The starting design was a 125-residue nanobody directed at lysine N-acyltransferase MbtK from an Actinomycetes bacterium. Residues are numbered sequentially along each chain, without an antibody numbering scheme.

Target sequence: MTDLRMETFDPVRDVEELHAWVVADRARFWMMQDHTVDEVREIYTWLHEQPTHHVWWVVEGEQRVALLQDYLPEADEVGEHYPVRPGDLGVHLMLAEGGARRPGFTAEVAAFGLEWCFAQPEVQRLVVEPDARNDKALARATRMGFTLGDVVQLSTKPAQLGFLTRETYEAWRSLAKNASA

Starting nanobody: QVQLVETGGGLVQTGGSLRLSCKASGRTNMLYAMGWFRQAPGKERDFVAKIKMYSGSATYADSVKGRFTISRDNASNMVYLLMNNLKPEDTAVYYCAASANFLKELILPEDYKYWGQGTQVTVSS

The predicted pose of the binder on its target:
Amino acid sequence: MTDLRMETFDPVRDVEELHAWVVADRARFWMMQDHTVDEVREIYTWLHEQPTHHVWWVVEGEQRVALLQDYLPEADEVGEHYPVRPGDLGVHLMLAEGGARRPGFTAEVAAFGLEWCFAQPEVQRLVVEPDARNDKALARATRMGFTLGDVVQLSTKPAQLGFLTRETYEAWRSLAKNASA
Amino acid sequence: QVQLVETGGGLVQTGGSLRLSCKASGRTNMLYAMGWFRQAPGKERDFVAKIKMYSGSATYADSVKGRFTISRDNASNMVYLLMNNLKPEDTAVYYCAASANFLKELILPEDYKYWGQGTQVTVSS
């Protein structure tokens, strides 16, 4: 129905919009609500320079509807807290303020993010690490098929690990495809 | 893991200079900042200086501003502390520290996860 796509985030061009997102109450678990525009620019410029970390806008039409970050756990602090496997890809997702554009929209954006990640053939398992206090993110991860692991203490937050293998994702996708036929 | 190894400590006379070096190894590409702390006998670890690894932006404690310079060489994963015009009150064990935590001000020891073993600096009268 909708044409969701990825666009590369540019910290020079896009920081003022991103700042408006992270200071909103809905983004409180992003933990940047007290940051200035210049502080957000500095952090995202630093992330942009890391070859192991990427920031993307999810876009519908001309509107940005989510921010997706992917990263290699072996190059991130989280990789110190679980046995990293080849093919692990870490993912963070932040939805735009303004609520759902239509019923099921949040699930549609999350499903697009999973499809995009697994379209990369080297990706064998997705890893998520939402704040353990973020009940909505935990519930969404479970609904999307993630298996929850340990809670681990990162420098920034208590993080609930979650895992989704390619095998599980492809089995789910095969069932959904058959049901729609 | 990140490992930090300090070198360059020693004995120096008041008014003298030393350069401390810190070599980082391991998972260094995730480091947002590195810095130096110092601990005199019977005292807590005090902030000396930090540098953001991407930008080179440096911050100094007031007690060392104008006398100490922190710098970095990302190609070699080295951070340096050039200490000029040293005073007896600069006598301490100097610790290199590193952090991936971009959410903190990084002026407190608890903001840093990775630490070196320390190097002694002694400034004689």

All three binding loops reached the target. The binder's Y32 (CDR1), Y54 (CDR2) and F102 (CDR3) gathered around W46 on a target helix, while its K52 paired with nearby E42. Binder residues R27, M30, K113 and Y114 met an acidic stretch from E74 to E80, and N101 and L103 rested against the target's loop at S155 and T156.

Every structure and outcome here was computed, and none was measured in a lab. Each design was compared with the baseline, the best design up to that point.

## Design 1: Y32F

Y32F removed the hydroxyl from a CDR1 tyrosine that lay against the target's W46. The design ranked lower than the start and had no reliable pose. The hydroxyl may have mattered, although the starting contacts did not show why.

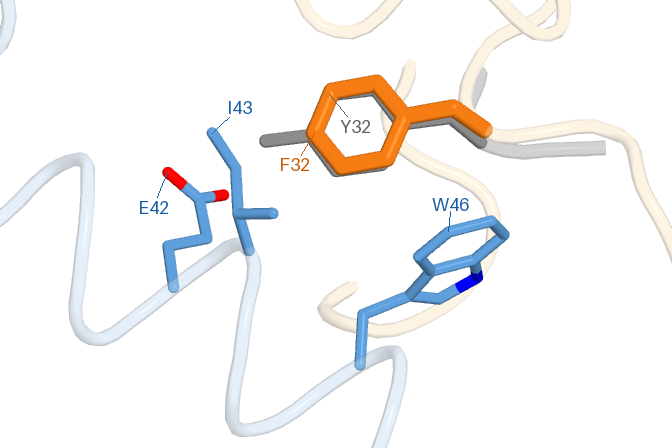
Y32F, with the old side chain in gray, the new one in orange, and target residues E42, I43 and W46 in blue. Only one of the repeated predictions is pictured each time, with dashes for its possible hydrogen bonds; some don't hold up in repeat predictions, and the text doesn't count them.

## Design 2: Y54D/F102Y

Y54D put an aspartate in place of a ring touching the target's T45, W46 and E49, and F102Y added a hydroxyl to the ring against I43 and W46. The predicted loss was large, and the binder could not be placed with confidence. A negative charge near E49 or a polar group in a greasy contact could each have been responsible.

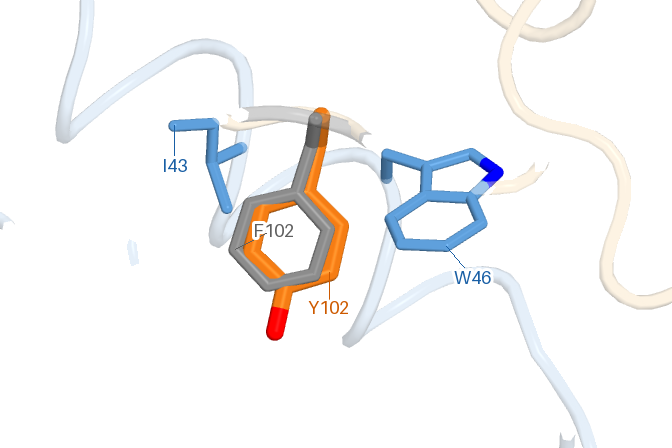
F102Y laid onto the earlier design's pose, beside target residues I43 and W46.

## Design 3: L31I/D111E

L31I reshaped a CDR1 leucine that only grazed the target's W46, while D111E lengthened a CDR3 aspartate with no steady target contact. This design ranked far higher and became the baseline.

The new residues did little directly: I31 still grazed W46, and E111 just reached the target's S155. Elsewhere, the binder's Y32 gained packing against I43, and its Y54 and S55 formed hydrogen bonds to E49 and E42, respectively. Binder R27 lost its hold on G79, and K52 its packing on E42. The substitutions may have helped the loops settle against the helix, but neither was tested alone.

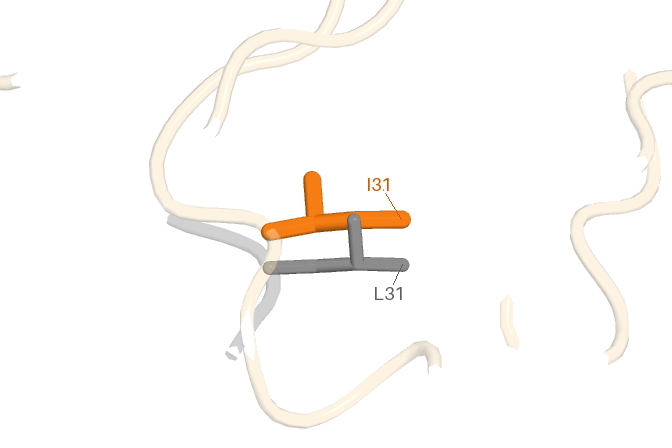
L31I, with no target residue close enough to be drawn.

## Design 4: I31M/S55K

I31M changed the residue skimming the target's W46, and S55K replaced the CDR2 serine hydrogen-bonded to E42. The pair ranked far lower, with no dependable pose. Lysine can pair with glutamate, but it may have been too long for the serine's place, or methionine may have unsettled CDR1.

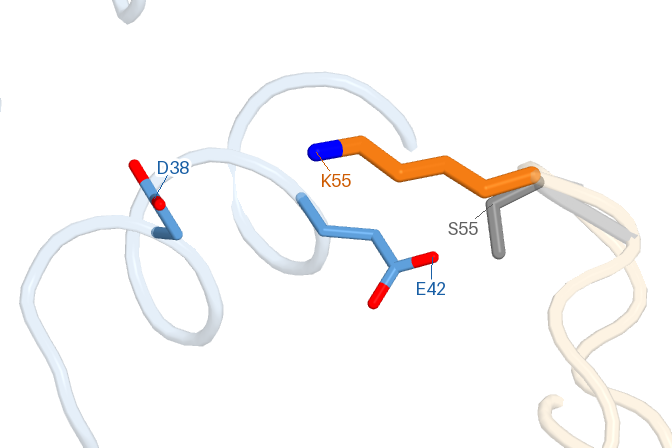
S55K superimposed on the earlier design's pose, with target residues D38 and E42.

## Design 5: R27S/Y54D

R27S shortened the CDR1 arginine that bonded to the backbone of the target's E74. Y54D removed the ring lying across T45, W46 and E49, along with its hydrogen bond to E49. A large predicted loss followed, and the binder's position became uncertain. Two separate parts of the interface may have been weakened at once.

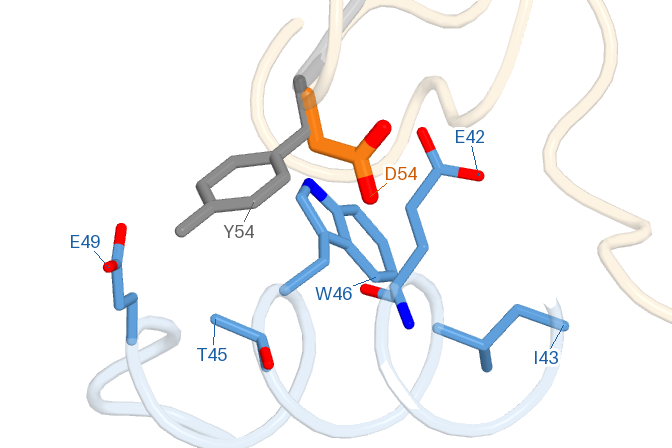
Y54D laid onto the earlier design's pose, near target residues including T45, W46 and E49.

## Design 6: Y54P/L103D

Y54P swapped the same helix-facing tyrosine for proline, and L103D put a charge where a CDR3 leucine had touched the target's M31 and T156. The design ranked far lower and yielded no trustworthy pose. Both substitutions removed nonpolar surface, and proline may also have distorted CDR2.

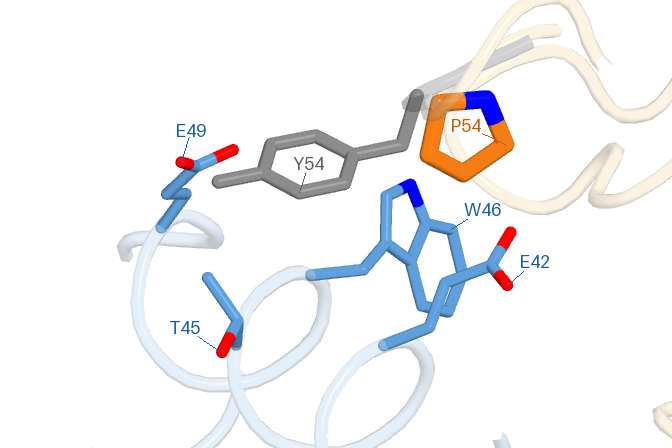
Y54P with target residues E42, T45, W46 and E49.

## Design 7: K113Y/Y114H

K113Y replaced a CDR3 lysine that formed salt bridges with the target's E77 and E80 and a hydrogen bond with H81. Next door, Y114H replaced a tyrosine that leaned on E80 and hydrogen-bonded to it. Together they brought a large predicted loss, leaving the pose unresolved. Histidine may have been too short to reach E80, or tyrosine may have fitted poorly at 113.

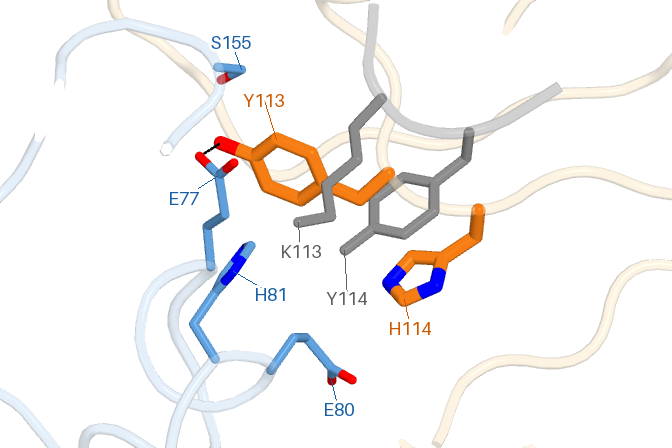
K113Y/Y114H with target residues E77, E80, H81 and S155.

## Design 8: Y32F

Y32F was tried again, now on the baseline carrying L31I/D111E, where the tyrosine touched the target's I43 and W46 and hydrogen-bonded to E42. It ranked far lower.

Phenylalanine kept the packing but could not make the hydrogen bond. The bonds from binder Y54 to E49 and from the F102 backbone to H35 also disappeared, while contacts shifted around binder R27 and N101. Since only a hydroxyl had been removed, its link to E42 probably helped align the wider interface.

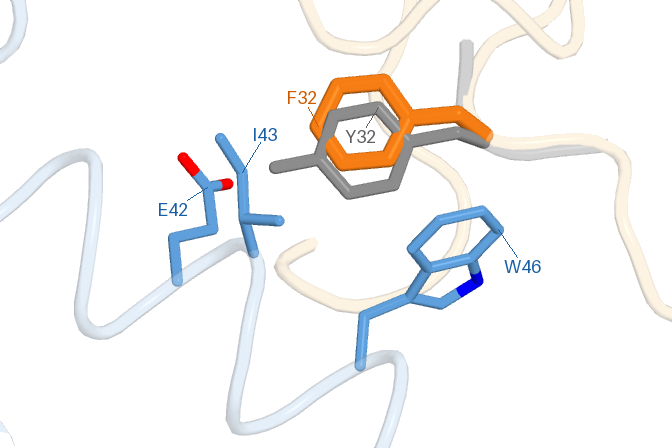
Y32F beside target residues E42, I43 and W46.

## Design 9: N29S

N29S trimmed a CDR1 asparagine that lightly brushed the target's W46, Q50 and T52. The result was a predicted loss. Serine still brushed W46 and Q50, and binder K52 regained packing on E42, but the hydrogen bonds from binder Y54 to E49 and from K104 to the D34 backbone were gone. The asparagine may have supported these indirectly through the shape of its loop.

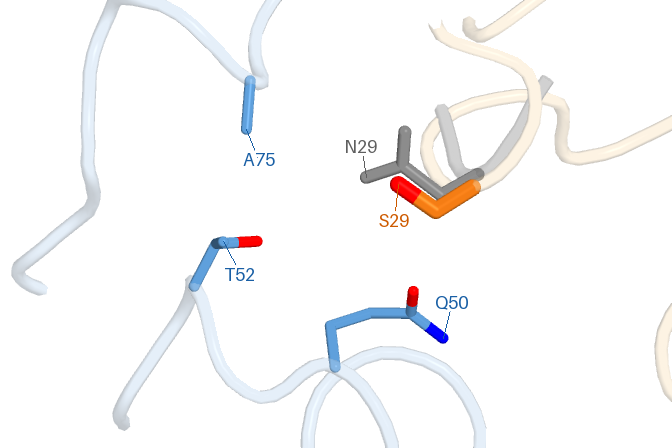
N29S with target residues Q50, T52 and A75.

## Design 10: Y54E/Y114F

Y54E placed a glutamate where tyrosine had met the target's T45, W46 and E49, and Y114F removed the hydroxyl from the tyrosine bonded to E80. This combination ranked far lower, and no convincing pose emerged. Repulsion from the acidic helix was a plausible cause, as was the missing hydrogen bond to E80.

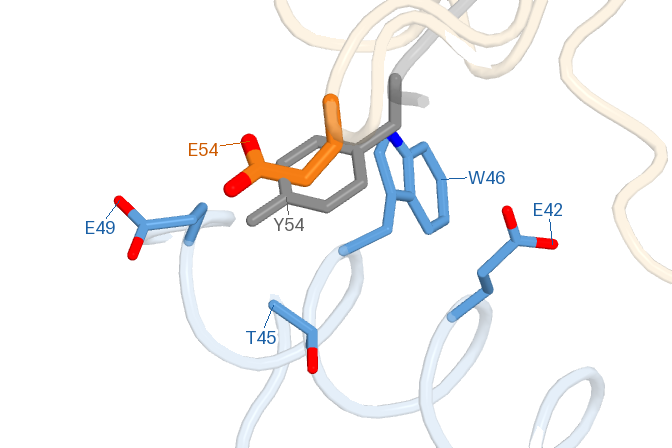
Y54E near target residues E42, T45, W46 and E49.

## Design 11: K52I/K113R

K52I removed the CDR2 lysine that formed a salt bridge with the target's E42. K113R kept a positive charge at the position contacting E77, E80 and H81. The design ranked higher, and both substitutions joined the baseline.

I52 made only faint contact with E42, while R113 kept the salt bridges to E77 and E80 but lacked the bond to H81. These contacts did not explain the gain. They did suggest that the salt bridge from position 52 was dispensable, perhaps because the binder's Y32 and S55 already gave E42 polar partners.

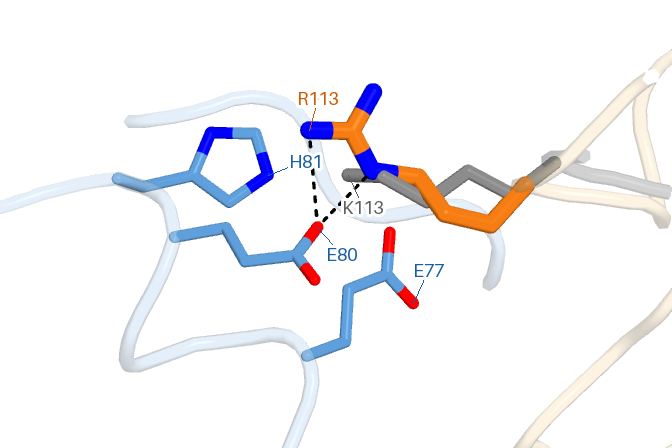
K113R with target residues E77, E80 and H81.

## Design 12: Y54H/L103H

Y54H and L103H introduced histidines in place of the tyrosine on the target's T45, W46 and E49 and the leucine on M31 and T156. The predicted loss was large, with no reliable placement of the binder. Histidine is aromatic, but it may have lacked the reach of tyrosine or been too polar to stand in for leucine.

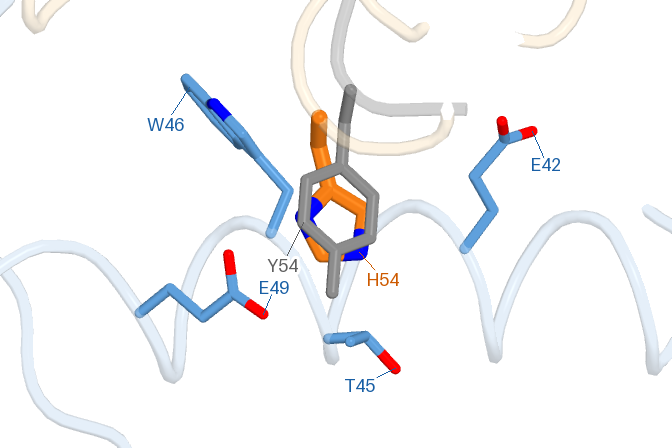
Y54H beside target residues E42, T45, W46 and E49.

## Design 13: N101L/K104Q

In CDR3, N101L replaced an asparagine that hydrogen-bonded to the target's S155 and touched T156. K104Q neutralized a lysine that lay along D34 and H35, bonded to the D34 backbone and formed a salt bridge with E39. The design ranked far lower and its pose was uncertain. Leucine's side chain cannot form hydrogen bonds and glutamine cannot form a salt bridge, so either could have loosened the loop.

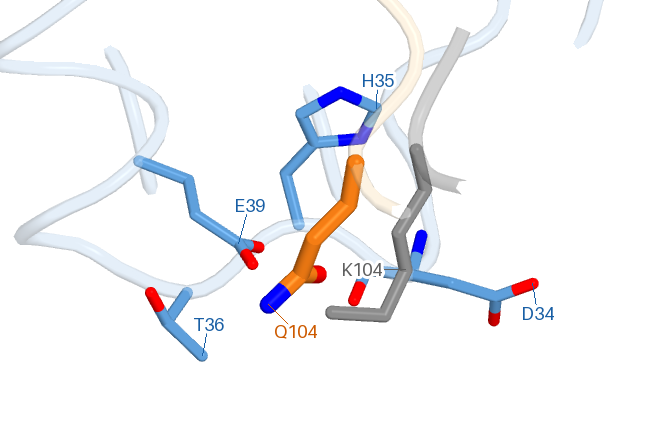
K104Q overlaid on the earlier design's pose, with target residues D34, H35, T36 and E39.

## Design 14: R27P/Y114I

R27P replaced the arginine bonded to the backbone of the target's E74, and Y114I replaced the tyrosine bonded to E80. Here the outcome was a large predicted loss, without a dependable pose. Neither new side chain could donate a hydrogen bond, which may have weakened the hold on the acidic stretch.

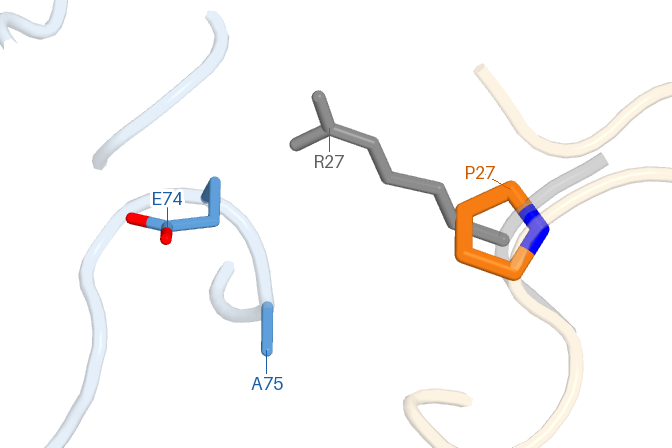
R27P laid onto the earlier design's pose, beside target residues E74 and A75.

## Design 15: Y32S/F102E

Y32S removed the ring that touched the target's I43 and W46 and carried a hydroxyl to E42. F102E put an acid where phenylalanine had nestled among M32, I43, W46 and L47. The pair ranked far lower, and the binder could not be confidently positioned. Serine probably left a gap, and burying a charge among those hydrophobic residues would likely have been costly.

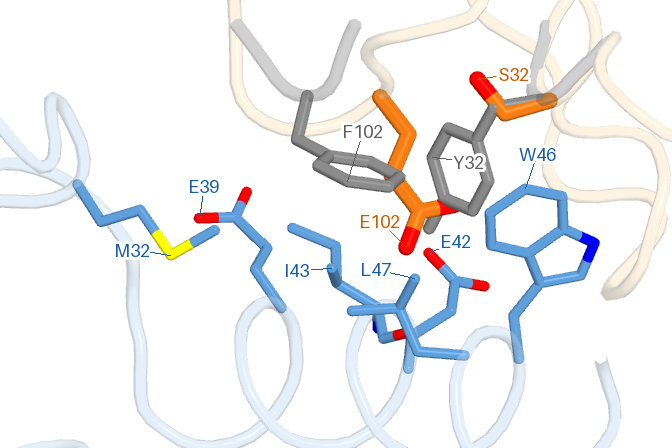
Y32S/F102E on the earlier design's pose, with target residues M32, E39, E42, I43, W46 and L47.

## Design 16: Y32K

Y32K alone exchanged the tyrosine contacting the target's E42, I43 and W46 for a lysine. It produced a large predicted loss and no credible pose. A positive charge near E42 apparently could not replace a flat ring with a well-placed hydroxyl.

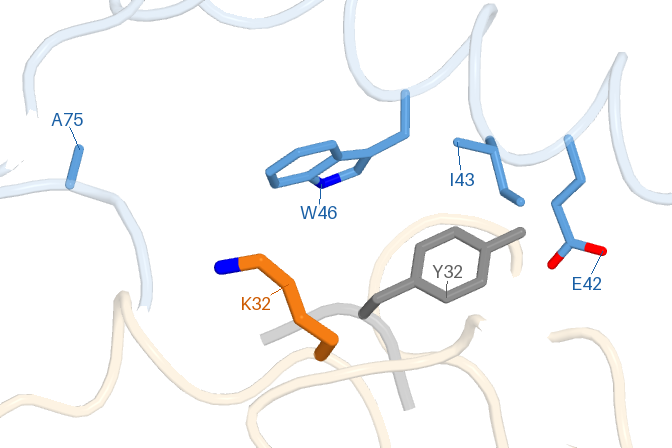
Y32K with target residues E42, I43, W46 and A75.

## Design 17: R113I

R113I put a branched, nonpolar side chain in place of the arginine that lay against the target's E77 and formed salt bridges with E77 and E80. This was a predicted gain, and the substitution was kept.

Isoleucine retained the packing on E77 and gave up the salt bridges, so the contacts alone did not account for the result. Exposed salt bridges often contribute little because water competes for the charges, and a compact side chain may have steadied this end of CDR3.

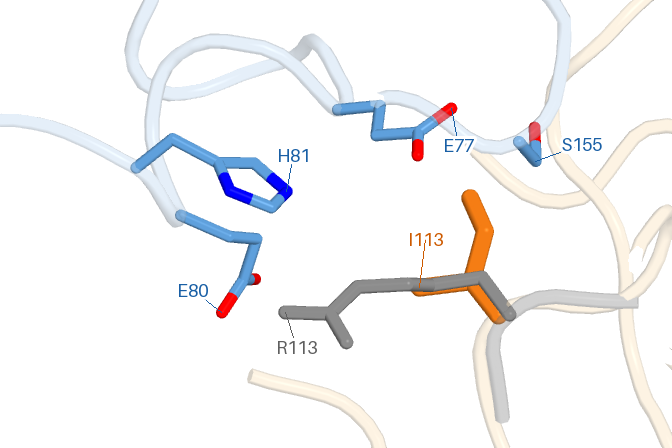
R113I with target residues E77, E80, H81 and S155.

## The final design

Design 17 was the best overall. It carried L31I/K52I/D111E/K113I relative to the start, ranked far higher than that design, and had a confidently predicted interface.

Final nanobody: QVQLVETGGGLVQTGGSLRLSCKASGRTNMIYAMGWFRQAPGKERDFVAKIIMYSGSATYADSVKGRFTISRDNASNMVYLLMNNLKPEDTAVYYCAASANFLKELILPEEYIYWGQGTQVTVSS

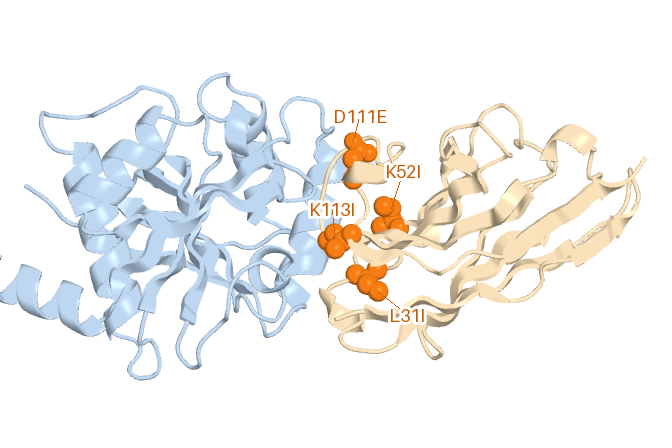
The whole final complex, with the target in pale blue, the binder in pale orange, and side chains that differ from the start as orange spheres.

The predictions favored a binder that surrounded the target's W46 with aromatic rings at positions 32, 54 and 102. The evidence was clearest for Y32, whose ring packed on I43 and W46 while its hydroxyl reached E42: phenylalanine and lysine each ranked lower as single substitutions. Y54 similarly combined packing with a hydrogen bond to E49, and F102 filled a hydrophobic patch. Every design that changed either ranked far lower, though always with a second substitution present.

Around that core, the favored designs kept polar side chains with specific target partners: R27 for the E74 backbone, S55 for E42, N101 for S155, K104 for D34 and E39, and Y114 for E80. They also kept nonpolar L103 against T156. These too were changed only in pairs, so their individual importance remained uncertain. At the rim, the predictions preferred asparagine to serine at binder position 29, and strongly favored I31 and E111 together despite their slight contact.

Although the site was acidic, positive charge was not needed everywhere. Isoleucine outranked arginine at binder position 113 and was accommodated at 52. The predictions favored preserving the rings and their surrounding hydrogen bonds, and avoiding designs that stripped the hydroxyl from Y32 or put small, charged or proline residues into the aromatic core.